Student: The target is ThiS, a thiamine biosynthesis protein from Methanobacterium: MHIIITDGMGNNTKKEIAGDELTGKEVMHKLGISLFEGTIIKNGEIVRESEILSSRDEIKILKMIHGG

The starting minibinder is: SREAKRQKLALWLKLQQTVRRLDAEDDKEHAKAYQQADQATDKLIKLVESGKAPAADIRKAADELKAAVRKLPGDPEDFSRVHNRFVNNYVNAQ

Predicted complex (target, then binder):
């Protein structure tokens, strides 16, 4: 499953994790990202942690940097 | 910059509110707690977006939001940890 981690300012990192279908919570756990530090975007829409994410979805994590 | 930190805090609060509203749609058992958290988030967003609120007013509203979130399912200690980082990062830059 391919994940794009973005800061919303053009800085993107590609991550690959094992699994064809995972919940948003499982993805965030595998990435080591707090559910409050990152926002899950599935196919251009903000989704909850319980949303099923598949290897066929466009999956972005908006990870906000609090500046310090 | 202080302005960038303000904008990041405001955006983070709005993103949290969006996700919380999605959670509320499927959890009527906690409807009052979701409403309280939503109201506390709106209040804090208004103070932050004004750019002129005293640090004490922002900290009080931030504490009210943490108290509301403690009544919701999930991980309120992790919310508080992240919330404090965003709030302190802005407020300590004033």
């Amino acid at each position: 499953m391919h994940i794009i981690i973005t800061d919303g300012m053009g800085n993107n990192t590609k991550k690959e994790i094992a699994g064809d279908e995972l919940t948003g919570k499982e993805v965030m756990h595998k990435l080591g990202i707090s559910l409050f530090e990152g926002t899950i975007i599935k196919n251009g829409e903000i989704v909850r942690e319980s949303e099923i994410l598949s290897s066929r979805d466009e999956i972005k994590i908006l990870k906000m940097i609090h500046g310090g | 910059s202080r302005e960038a930190k303000r904008q990041k805090l405001a955006l983070w609060l709005k993103l949290q509110q969006t996700v919380r509203r999605l959670d509320a749609e499927d959890d009527k058992e906690h409807a009052k707690a979701y409403q309280q958290a939503d109201q506390a988030t709106d209040k804090l967003i208004k103070l932050v977006e004004s750019g002129k609120a005293p640090a004490a007013d922002i900290r009080k509203a931030a504490d009210e939001l943490k108290a509301a979130v403690r009544k919701l399912p999930g991980d309120p200690e992790d919310f508080s940890r992240v919330h404090n980082r965003f709030v302190n990062n802005y407020v300590n830059a004033q």

All structures and binding effects here come from computation rather than measurement.

How does the p.Leu11Ala/p.Leu22Lys/p.Arg85Asn variant fare in the predictions against the starting design?

Tutor: It fares far worse. Ala11 hardly reaches target Met64, which leucine packs against. Lys22 adds a backbone hydrogen bond to target Ile46 but gives up Val47 and Arg48, and Asn85 loses the salt bridge to target Glu37. Any of these could contribute.

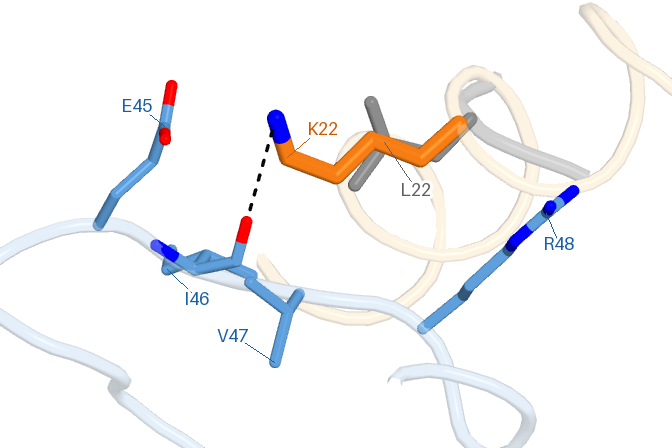
Binder p.Leu22Lys beside target Ile46, Val47 and Arg48, with the old side chain gray, the new one orange and target residues blue. Throughout, dashed lines are the polar contacts of just the one model drawn; the text follows the consensus of the predictions, so the two can differ.

Student: Tell me whether p.Val19Ile affects predicted binding.

Tutor: It seems to: binding weakens. Valine, in helix 1, only grazes target Ile46. Isoleucine packs against Ile46 and Arg48, but binder Leu22 loses target Ile46 and Val47, so the extra bulk may displace a neighbor.

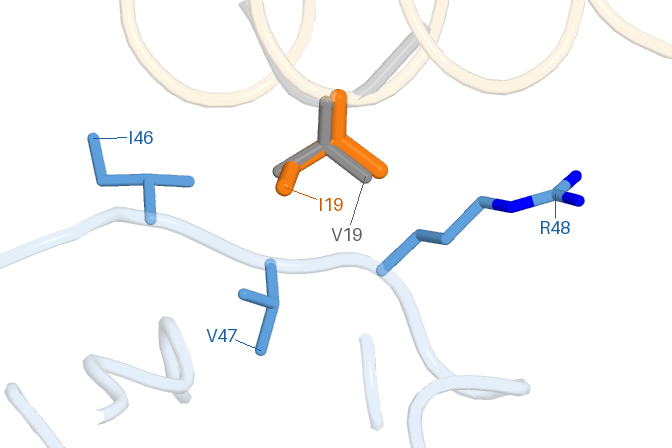
Binder p.Val19Ile with target Ile46, Val47 and Arg48.

Student: True or false: p.Phe79Arg would boost predicted affinity.

Tutor: False; it drops sharply. Phe79, in helix 4, rests against target Phe36, and a charged side chain probably replaces that aromatic pairing poorly. The variant cannot be placed confidently, so its contacts are unknown.

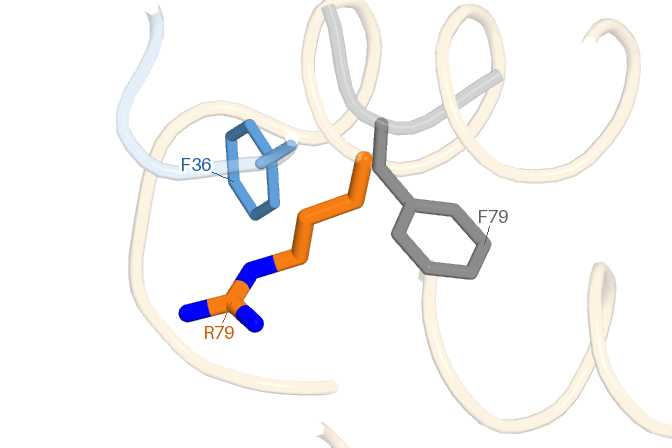
Binder p.Phe79Arg with target Phe36.

Student: What does p.Asp23Glu/p.Arg81Leu/p.Arg85Tyr do to computed affinity?

Tutor: Reduces it greatly, again with no reliable binding arrangement. Asp23 only skims target Arg48, whereas both binder arginines form salt bridges with target Glu37. Removing both positive charges is a plausible cause, though not an isolated one.

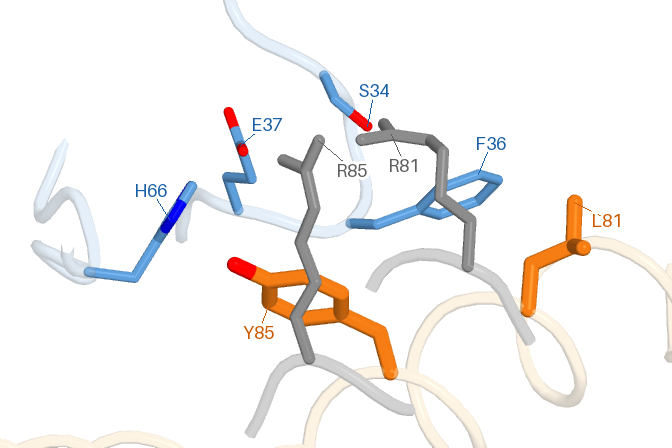
Binder p.Arg81Leu/p.Arg85Tyr with target Ser34, Phe36, Glu37 and His66.

Student: True or false: relative to the running best, still the starting design, p.Leu22Ile would favor modelled binding.

Tutor: False; it would disfavor binding. Leucine spans target Ile46, Val47 and Arg48, while isoleucine keeps only Arg48, and binder Thr18 also loses target Ile46. Branching next to the backbone may leave it ill-shaped for this patch.

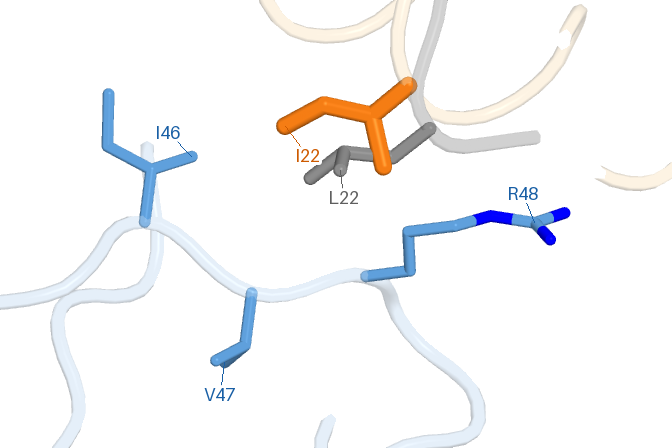
Binder p.Leu22Ile with target Ile46, Val47 and Arg48.

Student: Would swapping the running best for p.Leu15His improve our hit?

Tutor: No, a large predicted setback. Leu15, in helix 1, packs against target Met64; histidine instead hydrogen-bonds to target Thr39. Binder Lys8 also loses its bond to the target's Ile65 backbone. The new polar contact apparently cannot make up for such losses.

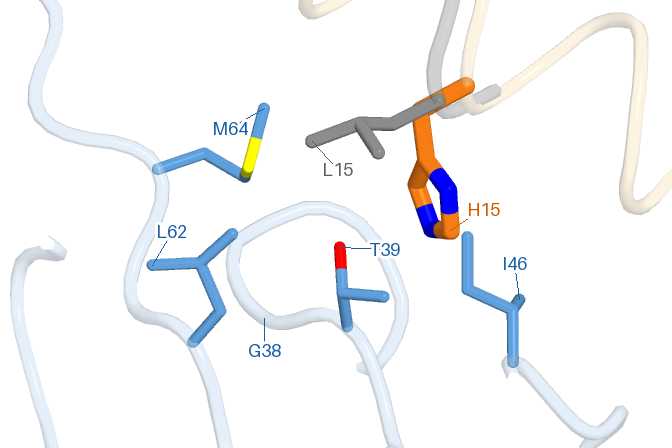
Binder p.Leu15His with target Thr39, Ile46, Leu62 and Met64.

Student: How does p.Lys8Asn/p.Leu22Met/p.Arg85Glu compare with the running best?

Tutor: It is predicted to fare better and becomes the running best. Asn8 preserves lysine's contact with target Met64 and its bond to the Ile65 backbone. Flexible Met22 covers target Ile46 and Arg48, and binder Lys5 gains target Gly67. Glu85 replaces a salt bridge with a like charge near target Glu37, which should be unfavorable. The contacts don't readily explain the gain, and no single mutation can take the credit.

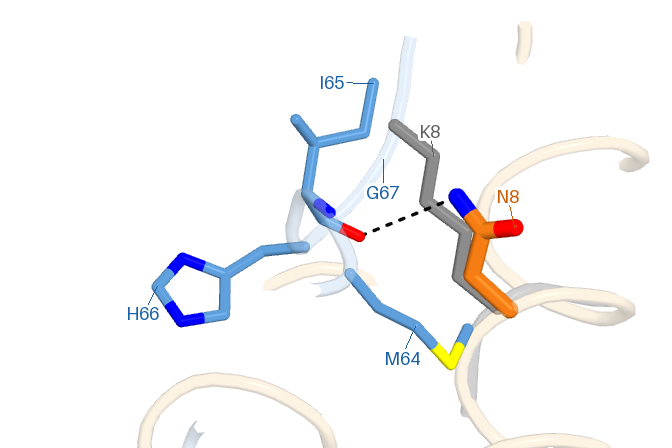
Binder p.Lys8Asn with target Met64, Ile65, His66 and Gly67.

Student: Tell me whether p.Phe79Arg affects predicted binding in this new background.

Tutor: It seems to: binding weakens greatly. Arginine does lie against target Phe36, as phenylalanine does, but binder Arg81 loses its salt bridge to target Glu37 and binder Asn8 loses target Met64. Merely touching Phe36 is apparently not enough.

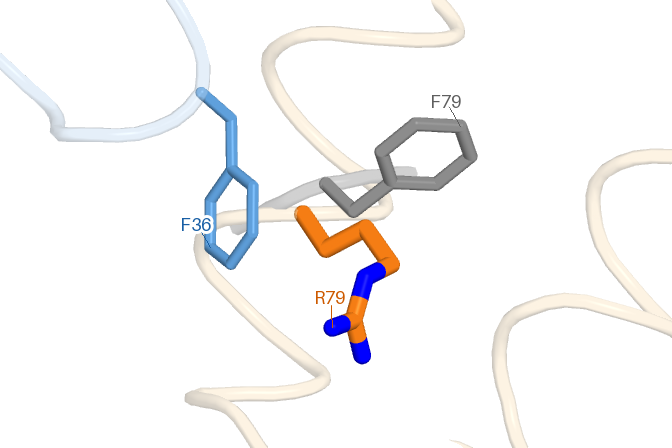
Binder p.Phe79Arg with target Phe36.

Student: True or false: p.Phe86Trp would boost computed affinity.

Tutor: True, it goes up, and this variant becomes the running best. From helix 4, phenylalanine contacts target Met64 and His66; tryptophan adds Ile65. Binder Ser1 also gains a backbone hydrogen bond with target Gly68. The broader ring likely covers the target's tail better, although binder Trp12 loses target Met64.

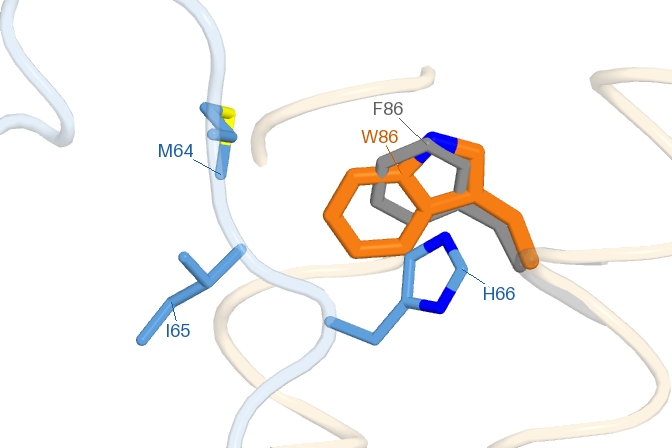
Binder p.Phe86Trp with target Met64, Ile65 and His66.

Student: What does p.Leu11Ile do to predicted affinity?

Tutor: Leaves it about the same, so Leu11 stays. Both side chains pack against target Met64, suggesting that either hydrophobic shape serves at this size.

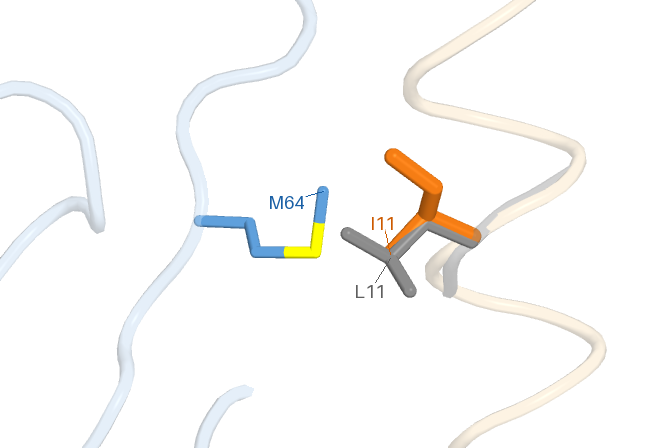
Binder p.Leu11Ile with target Met64.

Student: True or false: relative to the running best, p.Asp23Leu/p.Asp78Glu/p.Asn89Asp would favor modelled binding.

Tutor: False; it would disfavor binding. In the running best, Asp23 forms a salt bridge with target Arg48, which leucine reduces to packing. Glu78 retains aspartate's hydrogen bond to target Ser34. Asp89 loses asparagine's bond to the target's His66 backbone, perhaps because a carboxylate cannot donate one. Their individual effects remain unresolved.

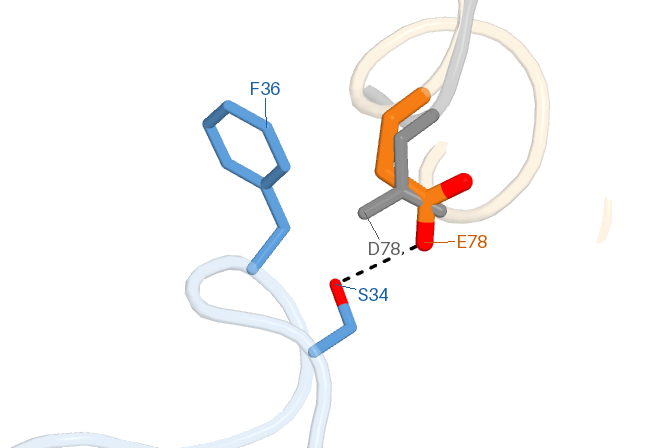
Binder p.Asp78Glu with target Ser34 and Phe36.

Student: Would swapping the running best for p.Asn8Met/p.Val19Ile/p.Trp86Phe improve our hit?

Tutor: No, a predicted setback. Met8 keeps target Met64 but cannot make asparagine's hydrogen bond to the Ile65 backbone, and Phe86 lets go of target Ile65. Ile19 adds target Ile46. The result agrees with the single mutations at 19 and 86, so Met8 need not be to blame.

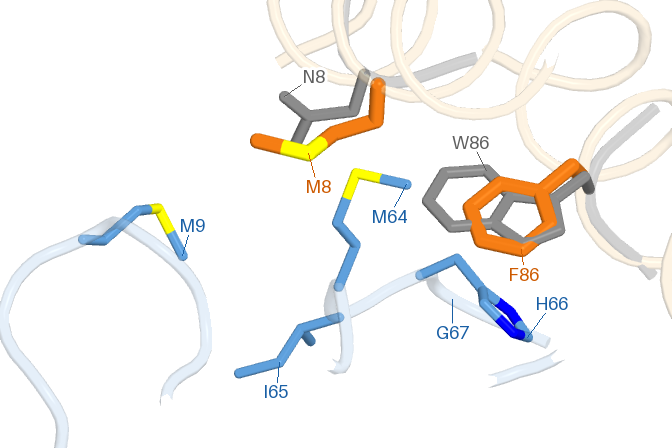
Binder p.Asn8Met/p.Trp86Phe with target Met64, Ile65, His66 and Gly67.

Student: Briefly, how does p.Trp86Thr fare against the running best?

Tutor: It is predicted to fare worse. Thr86 hydrogen-bonds to target His66 through both backbone and side chain, but tryptophan's packing across Met64, Ile65 and His66 is gone. Broad coverage seems to matter more here than hydrogen bonds.

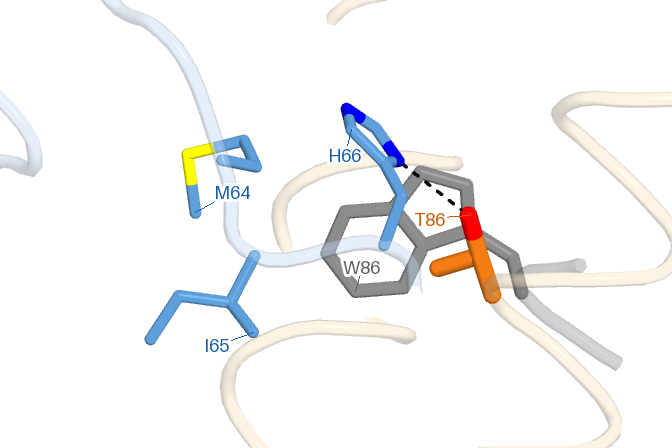
Binder p.Trp86Thr with target Met64, Ile65 and His66.

Student: Tell me whether p.Asp23Glu affects computed binding.

Tutor: It doesn't appear to, and Asp23 stays. The longer glutamate loses the salt bridge and hardly meets target Arg48. That bridge seems dispensable, perhaps because binder Asp26 pairs with the same arginine.

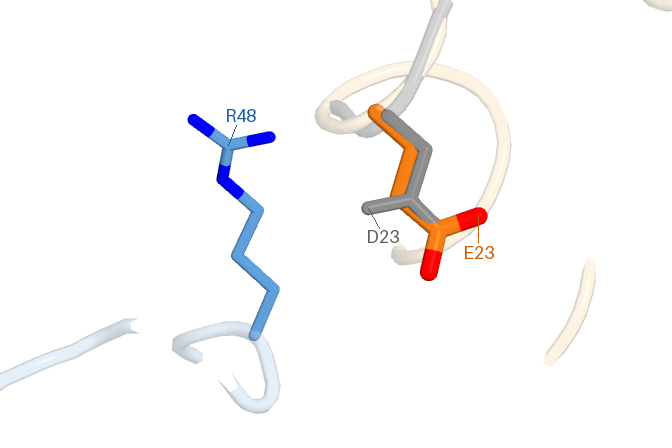
Binder p.Asp23Glu with target Arg48.

Student: True or false: p.Asp78Arg would boost predicted affinity.

Tutor: False; it falls steeply. Asp78, in helix 4, hydrogen-bonds to target Ser34 and lies against Phe36. A long, positive side chain may not suit that spot, but the variant's placement is too uncertain to show why.

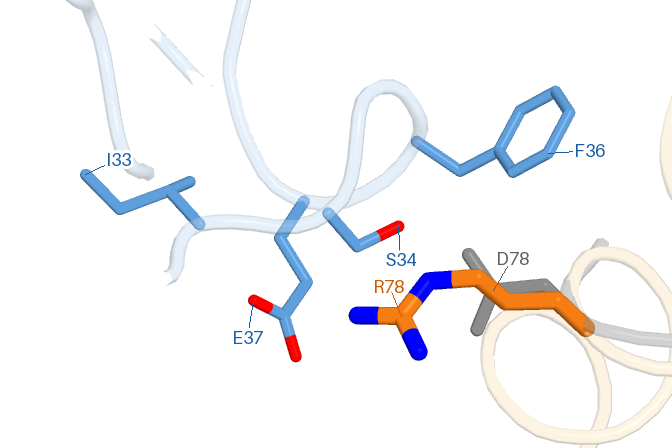
Binder p.Asp78Arg laid onto the earlier design's pose, with target Ile33, Ser34, Phe36 and Glu37.

Student: What does p.Asn8Met/p.Met22Leu/p.Trp86Phe do to modelled affinity?

Tutor: Reduces it. Met8 spreads across target Met64, Ile65 and His66 but lacks the backbone hydrogen bond. Leu22 adds target Val47 and Arg48 to the Ile46 contact that methionine makes in the running best. Phe86 loses target Ile65, and binder Lys5 leaves target Gly67 and Gly68. Giving up tryptophan may be enough to outweigh the added packing.

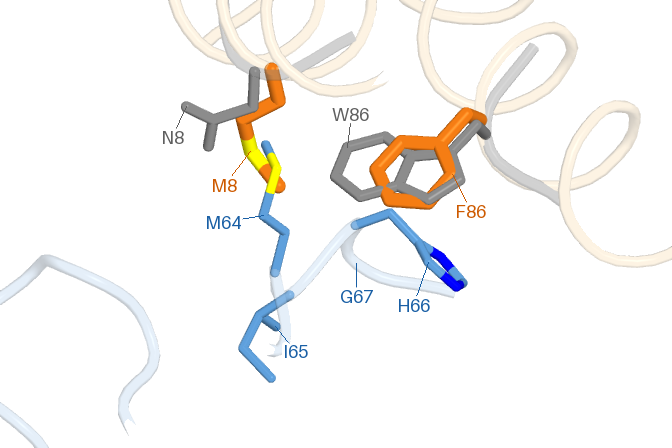
Binder p.Asn8Met/p.Trp86Phe with target Met64, Ile65, His66 and Gly67.

Student: True or false: relative to the running best, p.Trp86Glu would favor predicted binding.

Tutor: False; it would strongly disfavor binding. Glu86 touches and hydrogen-bonds to target His66 but abandons Met64 and Ile65. As with threonine, binder Ser1 and Gln16 lose their bonds to the target's backbone. A charge beside hydrophobic residues may explain the larger penalty.

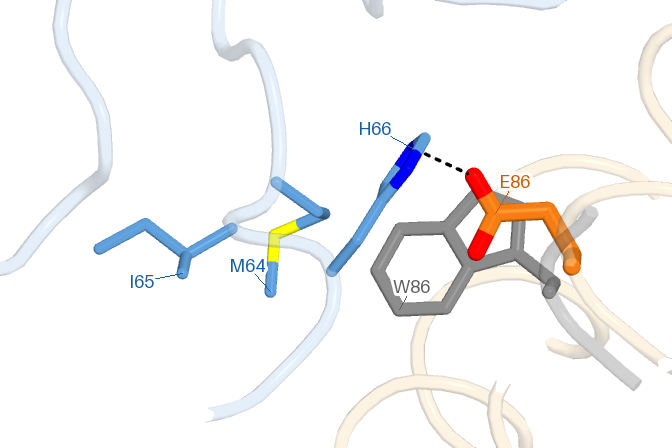
Binder p.Trp86Glu with target Met64, Ile65 and His66.

Student: Which design is best overall?

Tutor: The one carrying p.Lys8Asn/p.Leu22Met/p.Arg85Glu/p.Phe86Trp, which is predicted to bind better than the start and has a confidently modelled interface: SREAKRQNLALWLKLQQTVRRMDAEDDKEHAKAYQQADQATDKLIKLVESGKAPAADIRKAADELKAAVRKLPGDPEDFSRVHNEWVNNYVNAQ

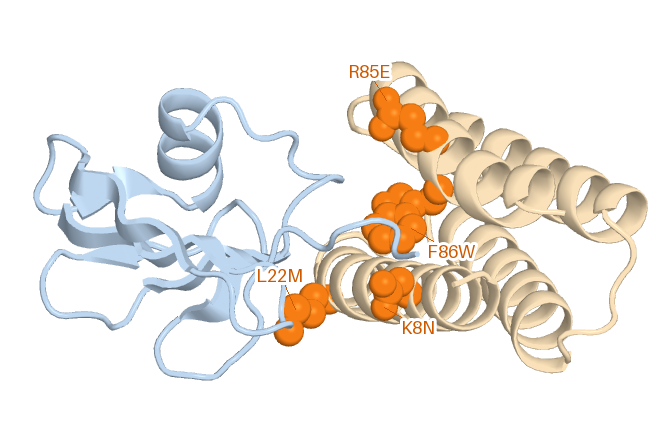
The whole final complex, with the target pale blue, the binder pale orange and side chains that differ from the start as orange spheres.

Student: What does this target want from a binder?

Tutor: The predictions favor hydrophobic cover supported by a few polar contacts from helices 1 and 4. For the target's tail, Met64 to His66, they favor a large aromatic at binder position 86, with tryptophan the best tried. Position 11 takes leucine or isoleucine, and leucine beats histidine at 15. Binder Asn8 and Asn89 hydrogen-bond to the tail's backbone, though neither is tested alone.

Around target Ser34, Phe36 and Glu37, the favored design keeps binder Phe79 for aromatic packing, Asp78 for hydrogen bonding and Arg81 for a salt bridge, while binder Trp12 and Gln16 bond to the target's Phe36 backbone. Glu85 comes with a better combination but may not help by itself.

At target Ile46 and Arg48, the predictions favor a compact valine at binder position 19 and methionine or leucine at 22, with Asp26 pairing with the arginine and either acidic residue at 23. They argue against arginine at 78 or 79, isoleucine at 19 or 22, and trading hydrophobic packing for hydrogen bonds at 15 or 86.